# Design review: a nanobody against a DUF2283 domain

The target is a DUF2283 domain-containing protein from Actinomycetes.

Target sequence: MIISRVDHTCYAYPSQWDAWTTTGRYLYLRFRHGHGTVEDEGENLLAEFDTQDGAGAIDLPEFARRAGLILSPDLEL

Starting nanobody, numbered sequentially like the target: QVQLQESGGGLVQPGGSLRLSCAASGLTLRRIPWSWYRQAPGKERELVATTGRYAGDTQYADSVKGRFTISRDNAKNTVSLQMNSLKPEDTAVYYCNLRGVRSGVLYEYWGQGTQVTVSS

Structure prediction before any mutation:
Amino acid sequence: MIISRVDHTCYAYPSQWDAWTTTGRYLYLRFRHGHGTVEDEGENLLAEFDTQDGAGAIDLPEFARRAGLILSPDLEL
Amino acid sequence: QVQLQESGGGLVQPGGSLRLSCAASGLTLRRIPWSWYRQAPGKERELVATTGRYAGDTQYADSVKGRFTISRDNAKNTVSLQMNSLKPEDTAVYYCNLRGVRSGVLYEYWGQGTQVTVSS
């Protein structure tokens, strides 16, 4: 899946994003305590990973790499 | 249409307490984060507290941690902010906020605000 738009859900959550694919599909990206998830609007789990270090934050490029998401080169971060 | 209405602001002495409430109408709310923001004169609006989407996601600004408590009542479609040990620097207009996605579209709603003044 290729991500064409992303917003942080809130600045208090540096590693939670609302994301949209190039086809308009919504994804919720969440990383907490070393655990990352990608869910759709129906709360279906699409991807999952663990950094095994209990980290509190991850940047979007690393999240995408671990989750198997592709960031569009036109994406504004 | 979604509407947010804050209540519970007012004038209070330092060390006092207030409880803010925000009621939502026109929206069925599941897993939607509620937030409280505040804006003091001449300053940018800042996050005070948020419930987050999931249980255990609650966050507070460092300046209010341990003094303020956010809580939600999904049956009444409300969120509250209990503010204890108030200080003059807590003086601001307080806004409730909802942010969520429905049918792929991002919606964000703000109340009109309620004034909190902490002064002798």
């Amino acid at each position: 899946m290729i991500i064409s738009r992303v917003d942080h859900t809130c600045y208090a959550y540096p590693s939670q994003w609302d994301a949209w694919t190039t086809t308009g599909r919504y994804l919720y990206l969440r990383f907490r305590h070393g655990h990352g998830t990608v869910e759709d609007e129906g709360e279906n789990l699409l991807a999952e990973f663990d950094t095994q270090d209990g980290a509190g934050a991850i940047d979007l490029p690393e999240f995408a790499r671990r989750a198997g998401l592709i960031l569009s080169p036109d994406l504004e971060l | 249409q979604v509407q947010l209405q804050e209540s519970g602001g007012g004038l209070v002495q330092p060390g006092g307490s207030l409880r803010l409430s925000c009621a939502a109408s026109g929206l069925t709310l599941r897993r939607i984060p509620w937030s409280w923001y505040r804006q003091a004169p001449g300053k940018e609006r800042e996050l005070v507290a948020t419930t987050g989407r999931y249980a255990g996601d609650t966050q507070y600004a460092d300046s209010v941690k341990g003094r303020f408590t956010i809580s939600r009542d999904n049956a009444k479609n409300t969120v509250s902010l209990q503010m204890n040990s108030l200080k003059p620097e807590d003086t601001a207009v307080y806004y409730c906020n909802l942010r969520g996605v429905r049918s792929g579209v991002l919606y964000e709603y703000w109340g009109q605000g309620t004034q909190v003044t902490v002064s002798s």

Every structure and effect described here is a prediction, and none rests on a binding measurement.

## CDR2 and CDR3 against the target's strands

With Y54→W/D57→S/R102→K in place, predicted binding is weaker than for the parent, the starting nanobody. The design has no reliable pose. In the parent, Y54 hydrogen-bonds to target E39 and D57 forms salt bridges with target R30 and R32. Losing the hydroxyl and the negative charge could each matter, whereas R102 only grazes the target.

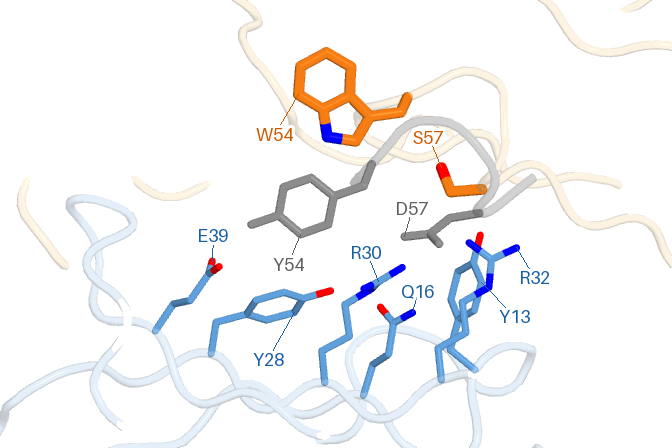
D57→S and Y54→W laid onto the parent's pose, with old side chains gray, new ones orange, and target residues including Y13, R30, R32 and E39 blue. Each close-up shows one of several predicted models, with close polar atoms joined by dashes; the text follows the consensus of the predictions, so the two can differ.

V101→I/G104→S on the binder: predicted binding rises over the parent. In CDR3, I101 still rests on target Y26 and now reaches E41. S104 keeps the backbone hydrogen bonds to target W20 and E41 and adds bonds to the backbone of G24 and Y26. Either addition could explain the gain, and this design becomes the parent.

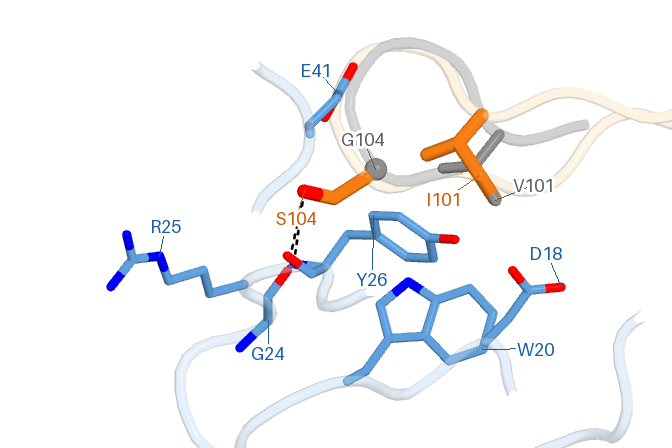
G104→S and V101→I beside target W20, G24, Y26 and E41.

Against the target, G52→S/G56→R/R99→H makes for a much worse predicted binder. No dependable pose emerges. The parent's R99 pairs with target D18, which a shorter, mostly neutral histidine would struggle to do. R56 would also bring positive charge near target R32, where G56 makes a backbone hydrogen bond.

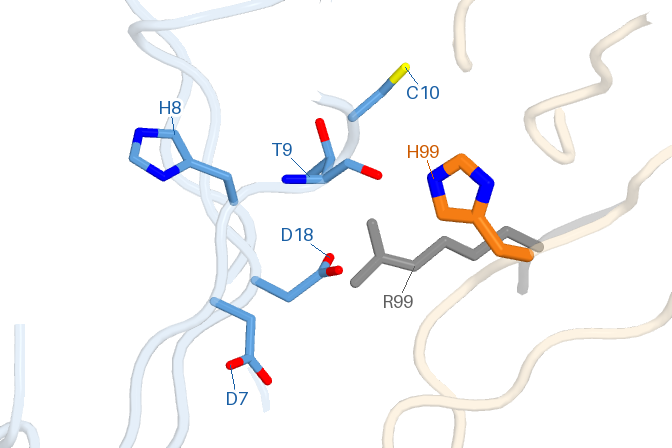
R99→H laid onto the parent's pose near target H8, T9 and D18.

Relative to the parent, R53→I/Q59→G greatly weakens the predicted association. The pose becomes uncertain. Isoleucine cannot reproduce R53's hydrogen bond to target Y26, and glycine removes the side chain that Q59 lays against target Y13, so both CDR2 mutations may contribute.

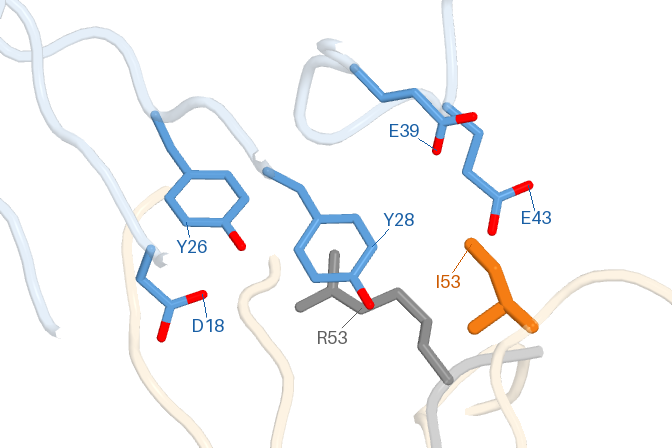
R53→I near target D18, Y26, Y28 and E39.

With R53→P/Y54→L/G56→A in place, modelled binding is far weaker than for the parent. The design cannot be placed with confidence. It removes the groups that hydrogen-bond to target Y26 and E39, and proline and alanine may also restrict how CDR2 bends.

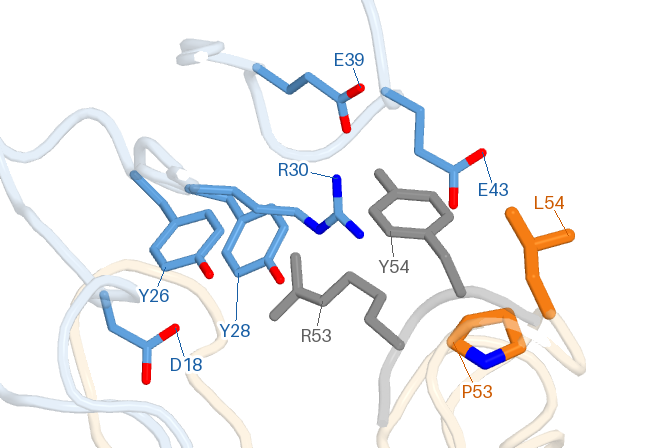
Y54→L and R53→P laid onto the parent's pose near target Y26, Y28, R30 and E39.

## CDR1 and its neighbouring loops

L29→A/R31→P/G52→S on the binder: predicted binding goes up from the parent. P31 gives up a salt bridge with target E43, and position 29 has no lasting contact either way. CDR1 nevertheless appears to resettle: binder R30 bonds to the backbone of target E41, I32 meets target Y28, and P33 replaces R99 in packing against target T9. S52 packs against target Y13 and makes a backbone hydrogen bond to it. The credit cannot be divided, and all three mutations pass into the new parent.

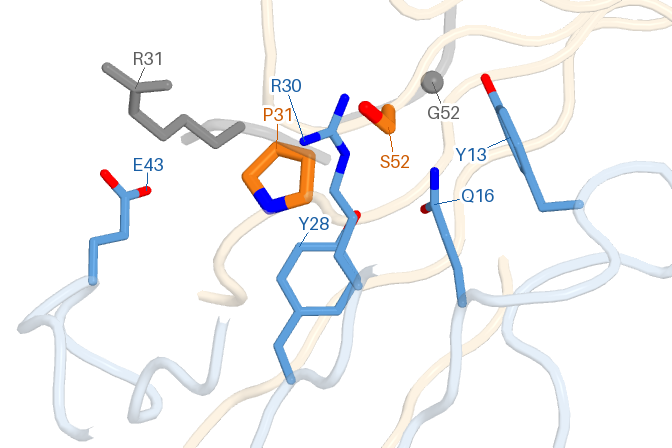
G52→S and R31→P with target Y13, Y28 and E43.

Against the target, I32→M/G56→P makes for a far poorer predicted binder. There is no trustworthy pose. The parent's I32 leans on target Y28, and G56 bonds to target R32 through its backbone. Methionine remains hydrophobic, while proline removes the backbone NH and much of glycine's freedom, arguably the harsher change.

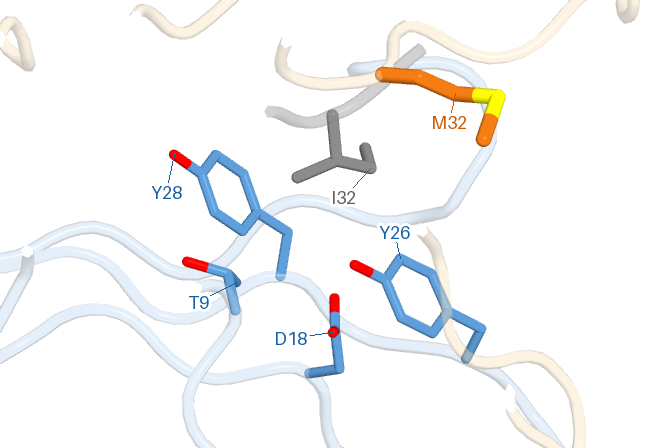
I32→M laid onto the parent's pose near target T9, D18, Y26 and Y28.

Relative to the parent, I32→M/G56→P/R102→S sharply weakens the computed association. The pose is again unresolved. R102 only skims target E41, and shortening it does not rescue the other two mutations.

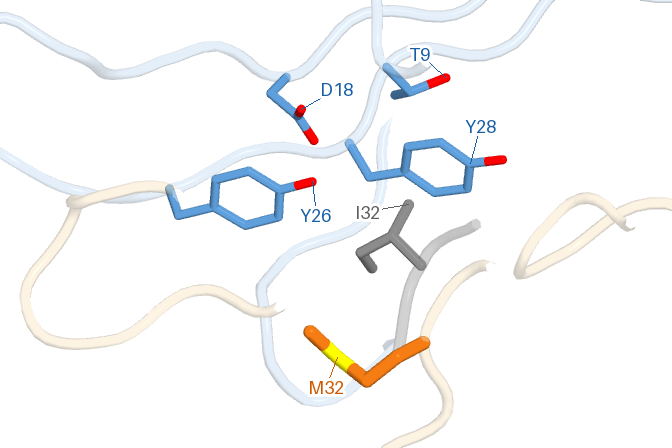
I32→M overlaid on the parent's pose, with target Y26 and Y28 among the residues drawn.

With I32→L/I101→M/S103→I in place, binding is expected to be much weaker than for the parent. The design finds no convincing pose. It reshapes the side chains on target Y28 and Y26 and adds a branched one where S103's backbone bonds to target E41. The contacts do not reveal which change matters.

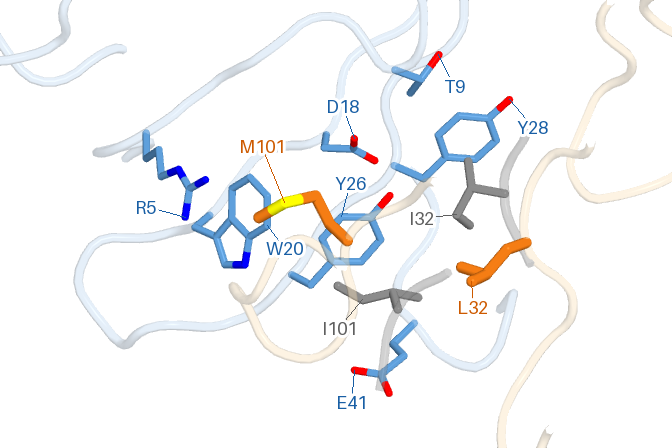
I101→M and I32→L laid onto the parent's pose near target W20, Y26, Y28 and E41.

## CDR2 around target Y13 and R32

P33→L/T50→F/S103→A on the binder: predicted binding falls far below the parent's. F50 packs against target C10 and Y13, but positions 50 and 52 both lose their backbone hydrogen bonds to Y13, suggesting that the ring displaces this part of CDR2. L33 only brushes target T9, where proline packed. A103 keeps the backbone bond to target E41.

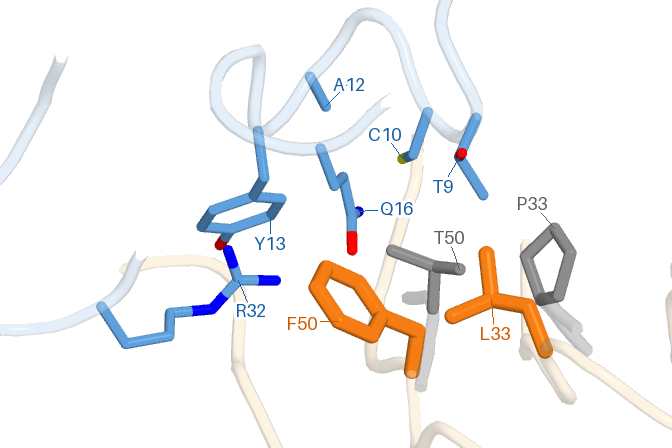
T50→F and P33→L beside target T9, C10 and Y13.

Against the target, Y54→V/S103→A makes for a much worse binder in the prediction. Its placement is uncertain. Valine has neither the ring that Y54 lays on target R30 nor the hydroxyl that bonds to E39. Since A103 kept its backbone contact in the previous design, Y54→V is the likelier cause.

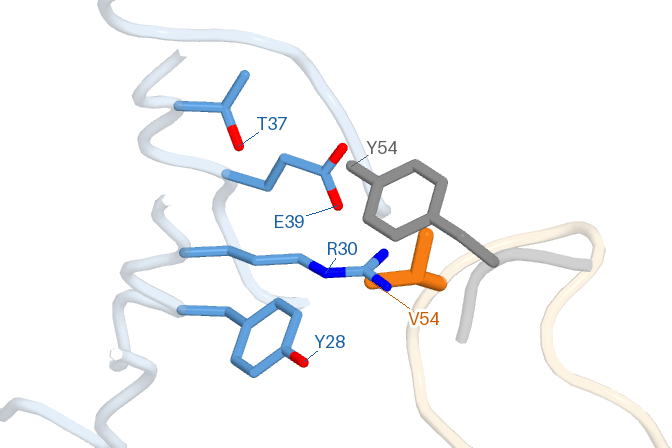
Y54→V near target Y28, R30, T37 and E39.

Relative to the parent, G56→P/R102→S greatly weakens the predicted association. No reliable pose appears, even with I32 intact. All three designs containing P56 behave this way, which points to disruption of the backbone beside target R32, although the proline is never tested alone.

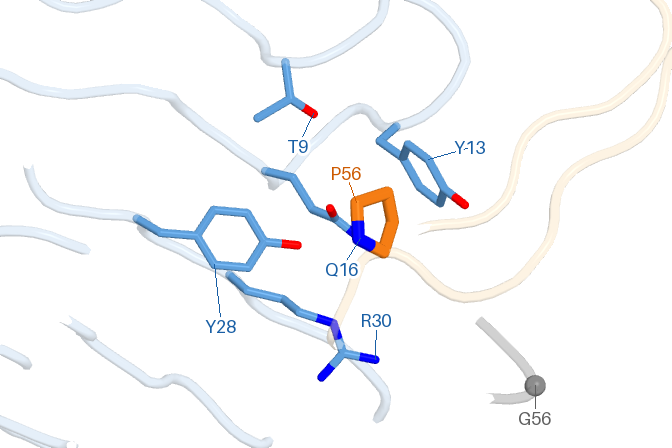
G56→P laid onto the parent's pose near target Y13, Q16, Y28 and R30.

With G56→W/D57→Y/S104→L in place, computed binding is far weaker than for the parent. The complex is poorly defined. Tyrosine forfeits the charge that pairs D57 with target R30 and R32, leucine lacks the hydroxyl available to the backbone of target G24 and Y26, and tryptophan may crowd CDR2.

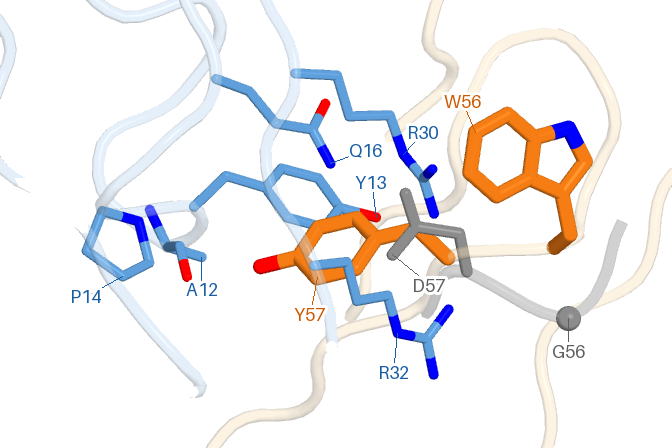
D57→Y and G56→W laid onto the parent's pose near target Y13, Q16, R30 and R32.

T50→P/T51→S/S52→L on the binder: predicted binding is sharply down from the parent. The pose cannot be trusted. T50 and S52 both make backbone hydrogen bonds to target Y13 in the parent, while T51 hardly reaches it. Proline may distort that backbone arrangement, though its effect is not isolated.

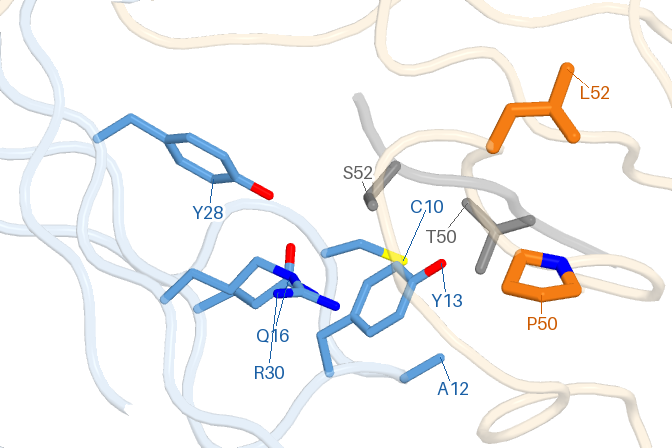
S52→L and T50→P laid onto the parent's pose near target C10, A12, Y13 and Y28.

## The target's Y26–Y28 patch and flanking loops

Against the target, I32→M/P33→G/R102→S makes for a better predicted binder than the parent. The longer, flexible M32 spans target Y26 and Y28, where isoleucine reached only Y28. G33 lets go of target T9, and R99 packs there again while losing its bond to the T9 backbone. Framework L47 gains a backbone bond to target Y11, S104 packs on target Y26, and S102 stays peripheral.

This design becomes the parent. The gain belongs to the set, but it shows that M32 and S102 can be accommodated, deepening the suspicion of P56.

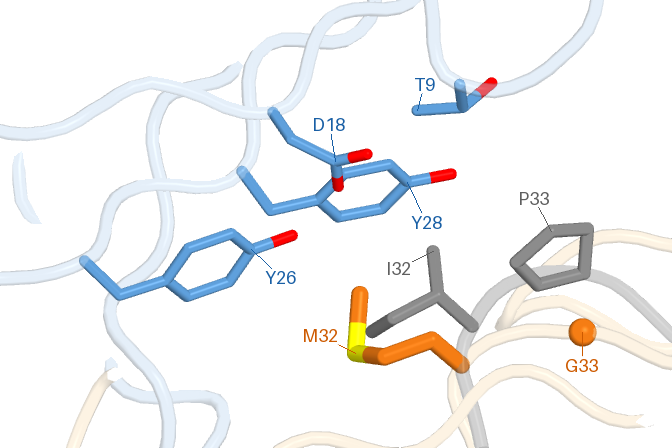
I32→M and P33→G beside target T9, D18, Y26 and Y28.

Relative to the parent, R30→Y/Y54→I/I101→L greatly weakens the modelled association. Binder Y30 trades a salt bridge with target E43 for a hydrogen bond and loses target E41 and G42. I54 still packs on target Y28 and R30 but leaves E39, while L101 keeps its contacts. R53 also loses target E41 and E43, so a weaker hold on this acidic stretch probably explains the drop.

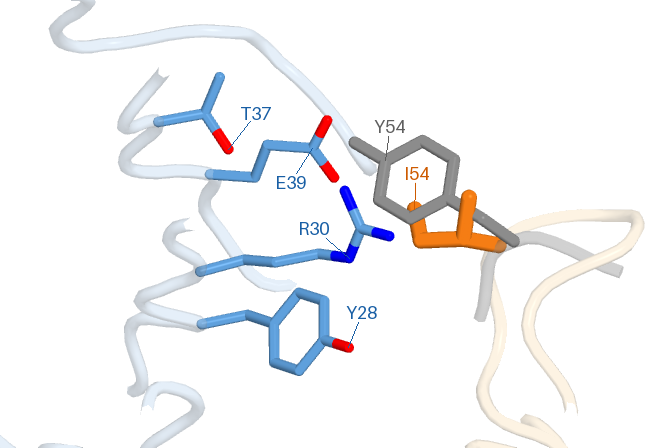
Y54→I beside target Y28, R30, T37 and E39.

With T58→W/S103→P in place, predicted binding is much weaker than for the parent. No credible pose is found. T58 makes only glancing contact with target Y13, whereas S103 bonds to target E41 through its backbone. Proline could break that bond, or tryptophan could crowd its neighbours.

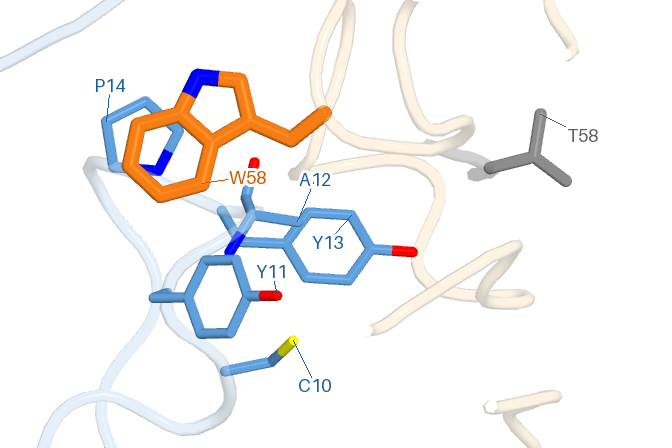
T58→W laid onto the parent's pose near target Y11, A12, Y13 and P14.

R30→K/S52→Y/T58→L on the binder: predicted binding is down from the parent. Y52 adds packing on target T9, Y13 and Y28 and a hydrogen bond to D18. Binder K30 keeps the salt bridge with target E43, and L58 remains marginal. However, M32 loses target Y28 and R53 loses target E41 and E43, so the new ring may gain contacts at its neighbours' expense.

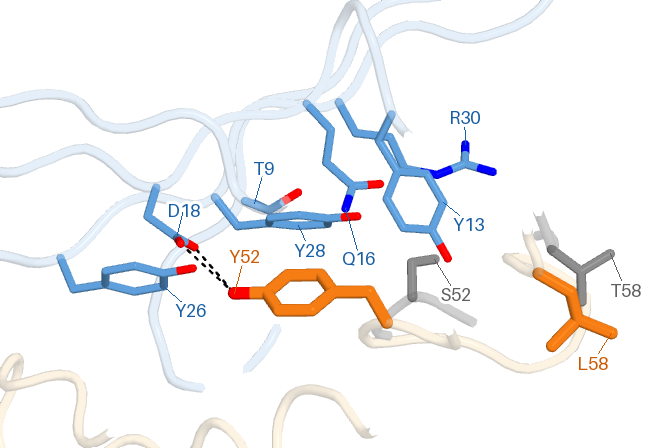
S52→Y and T58→L with target T9, Y13, D18 and Y28.

Against the target, D57→F/S102→R makes for a far worse predicted binder. F57 keeps the backbone bond to target Y13 and packs on Y13, Q16 and R32, but loses the salt bridge with target R30 and the hydrogen bond to Q16. L47's bond to target Y11 and R53's to target E41 also disappear. R102 is again peripheral, so the missing carboxylate is the likelier cause, and the parent stands.

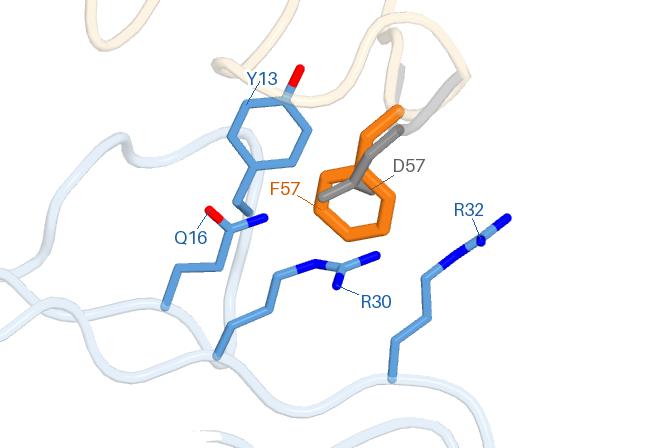
D57→F beside target Y13, Q16, R30 and R32.

## The interface as a whole

The best design combines L29→A/R31→P/I32→M/P33→G/G52→S/V101→I/R102→S/G104→S. It is predicted to bind far better than the starting nanobody, with moderate confidence in the modelled interface.

Final sequence: QVQLQESGGGLVQPGGSLRLSCAASGLTARPMGWSWYRQAPGKERELVATTSRYAGDTQYADSVKGRFTISRDNAKNTVSLQMNSLKPEDTAVYYCNLRGISSSVLYEYWGQGTQVTVSS

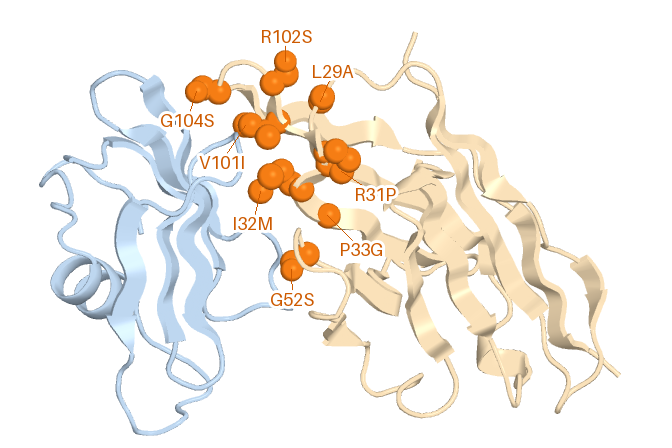
The final complex, with the target pale blue, the binder pale orange, and side chains that differ from the start as orange spheres.

## What this target wants

The predictions favor a CDR2 that holds target Y13 through backbone hydrogen bonds from T50, S52 and D57, supported by Q59 packing and by L47 on target Y11. They favor an acid at binder position 57, facing target R30, and tyrosine at 54, whose ring covers target Y28 and R30 while its hydroxyl reaches E39. Positive side chains suit the target's acids, with binder R30 at E43, R53 at E39 and R99 at D18.

Hydrophobic M32, I101 and L106 cover the target's aromatic Y26, Y28 and W20. Small residues suit binder positions 103 and 104, where the backbone bonds to target E41 and serine at 104 also reaches the backbone of target G24 and Y26. Position 102 contributes little direct contact.

Because mutations always come in groups, the cautions are inferences. The predictions favor keeping G56, avoiding proline at binder positions 50, 53, 56 and 103, and avoiding large rings at 50 and 52. Above all, they favor preserving the polar contacts of Y54 and D57 over replacing them with hydrophobic packing.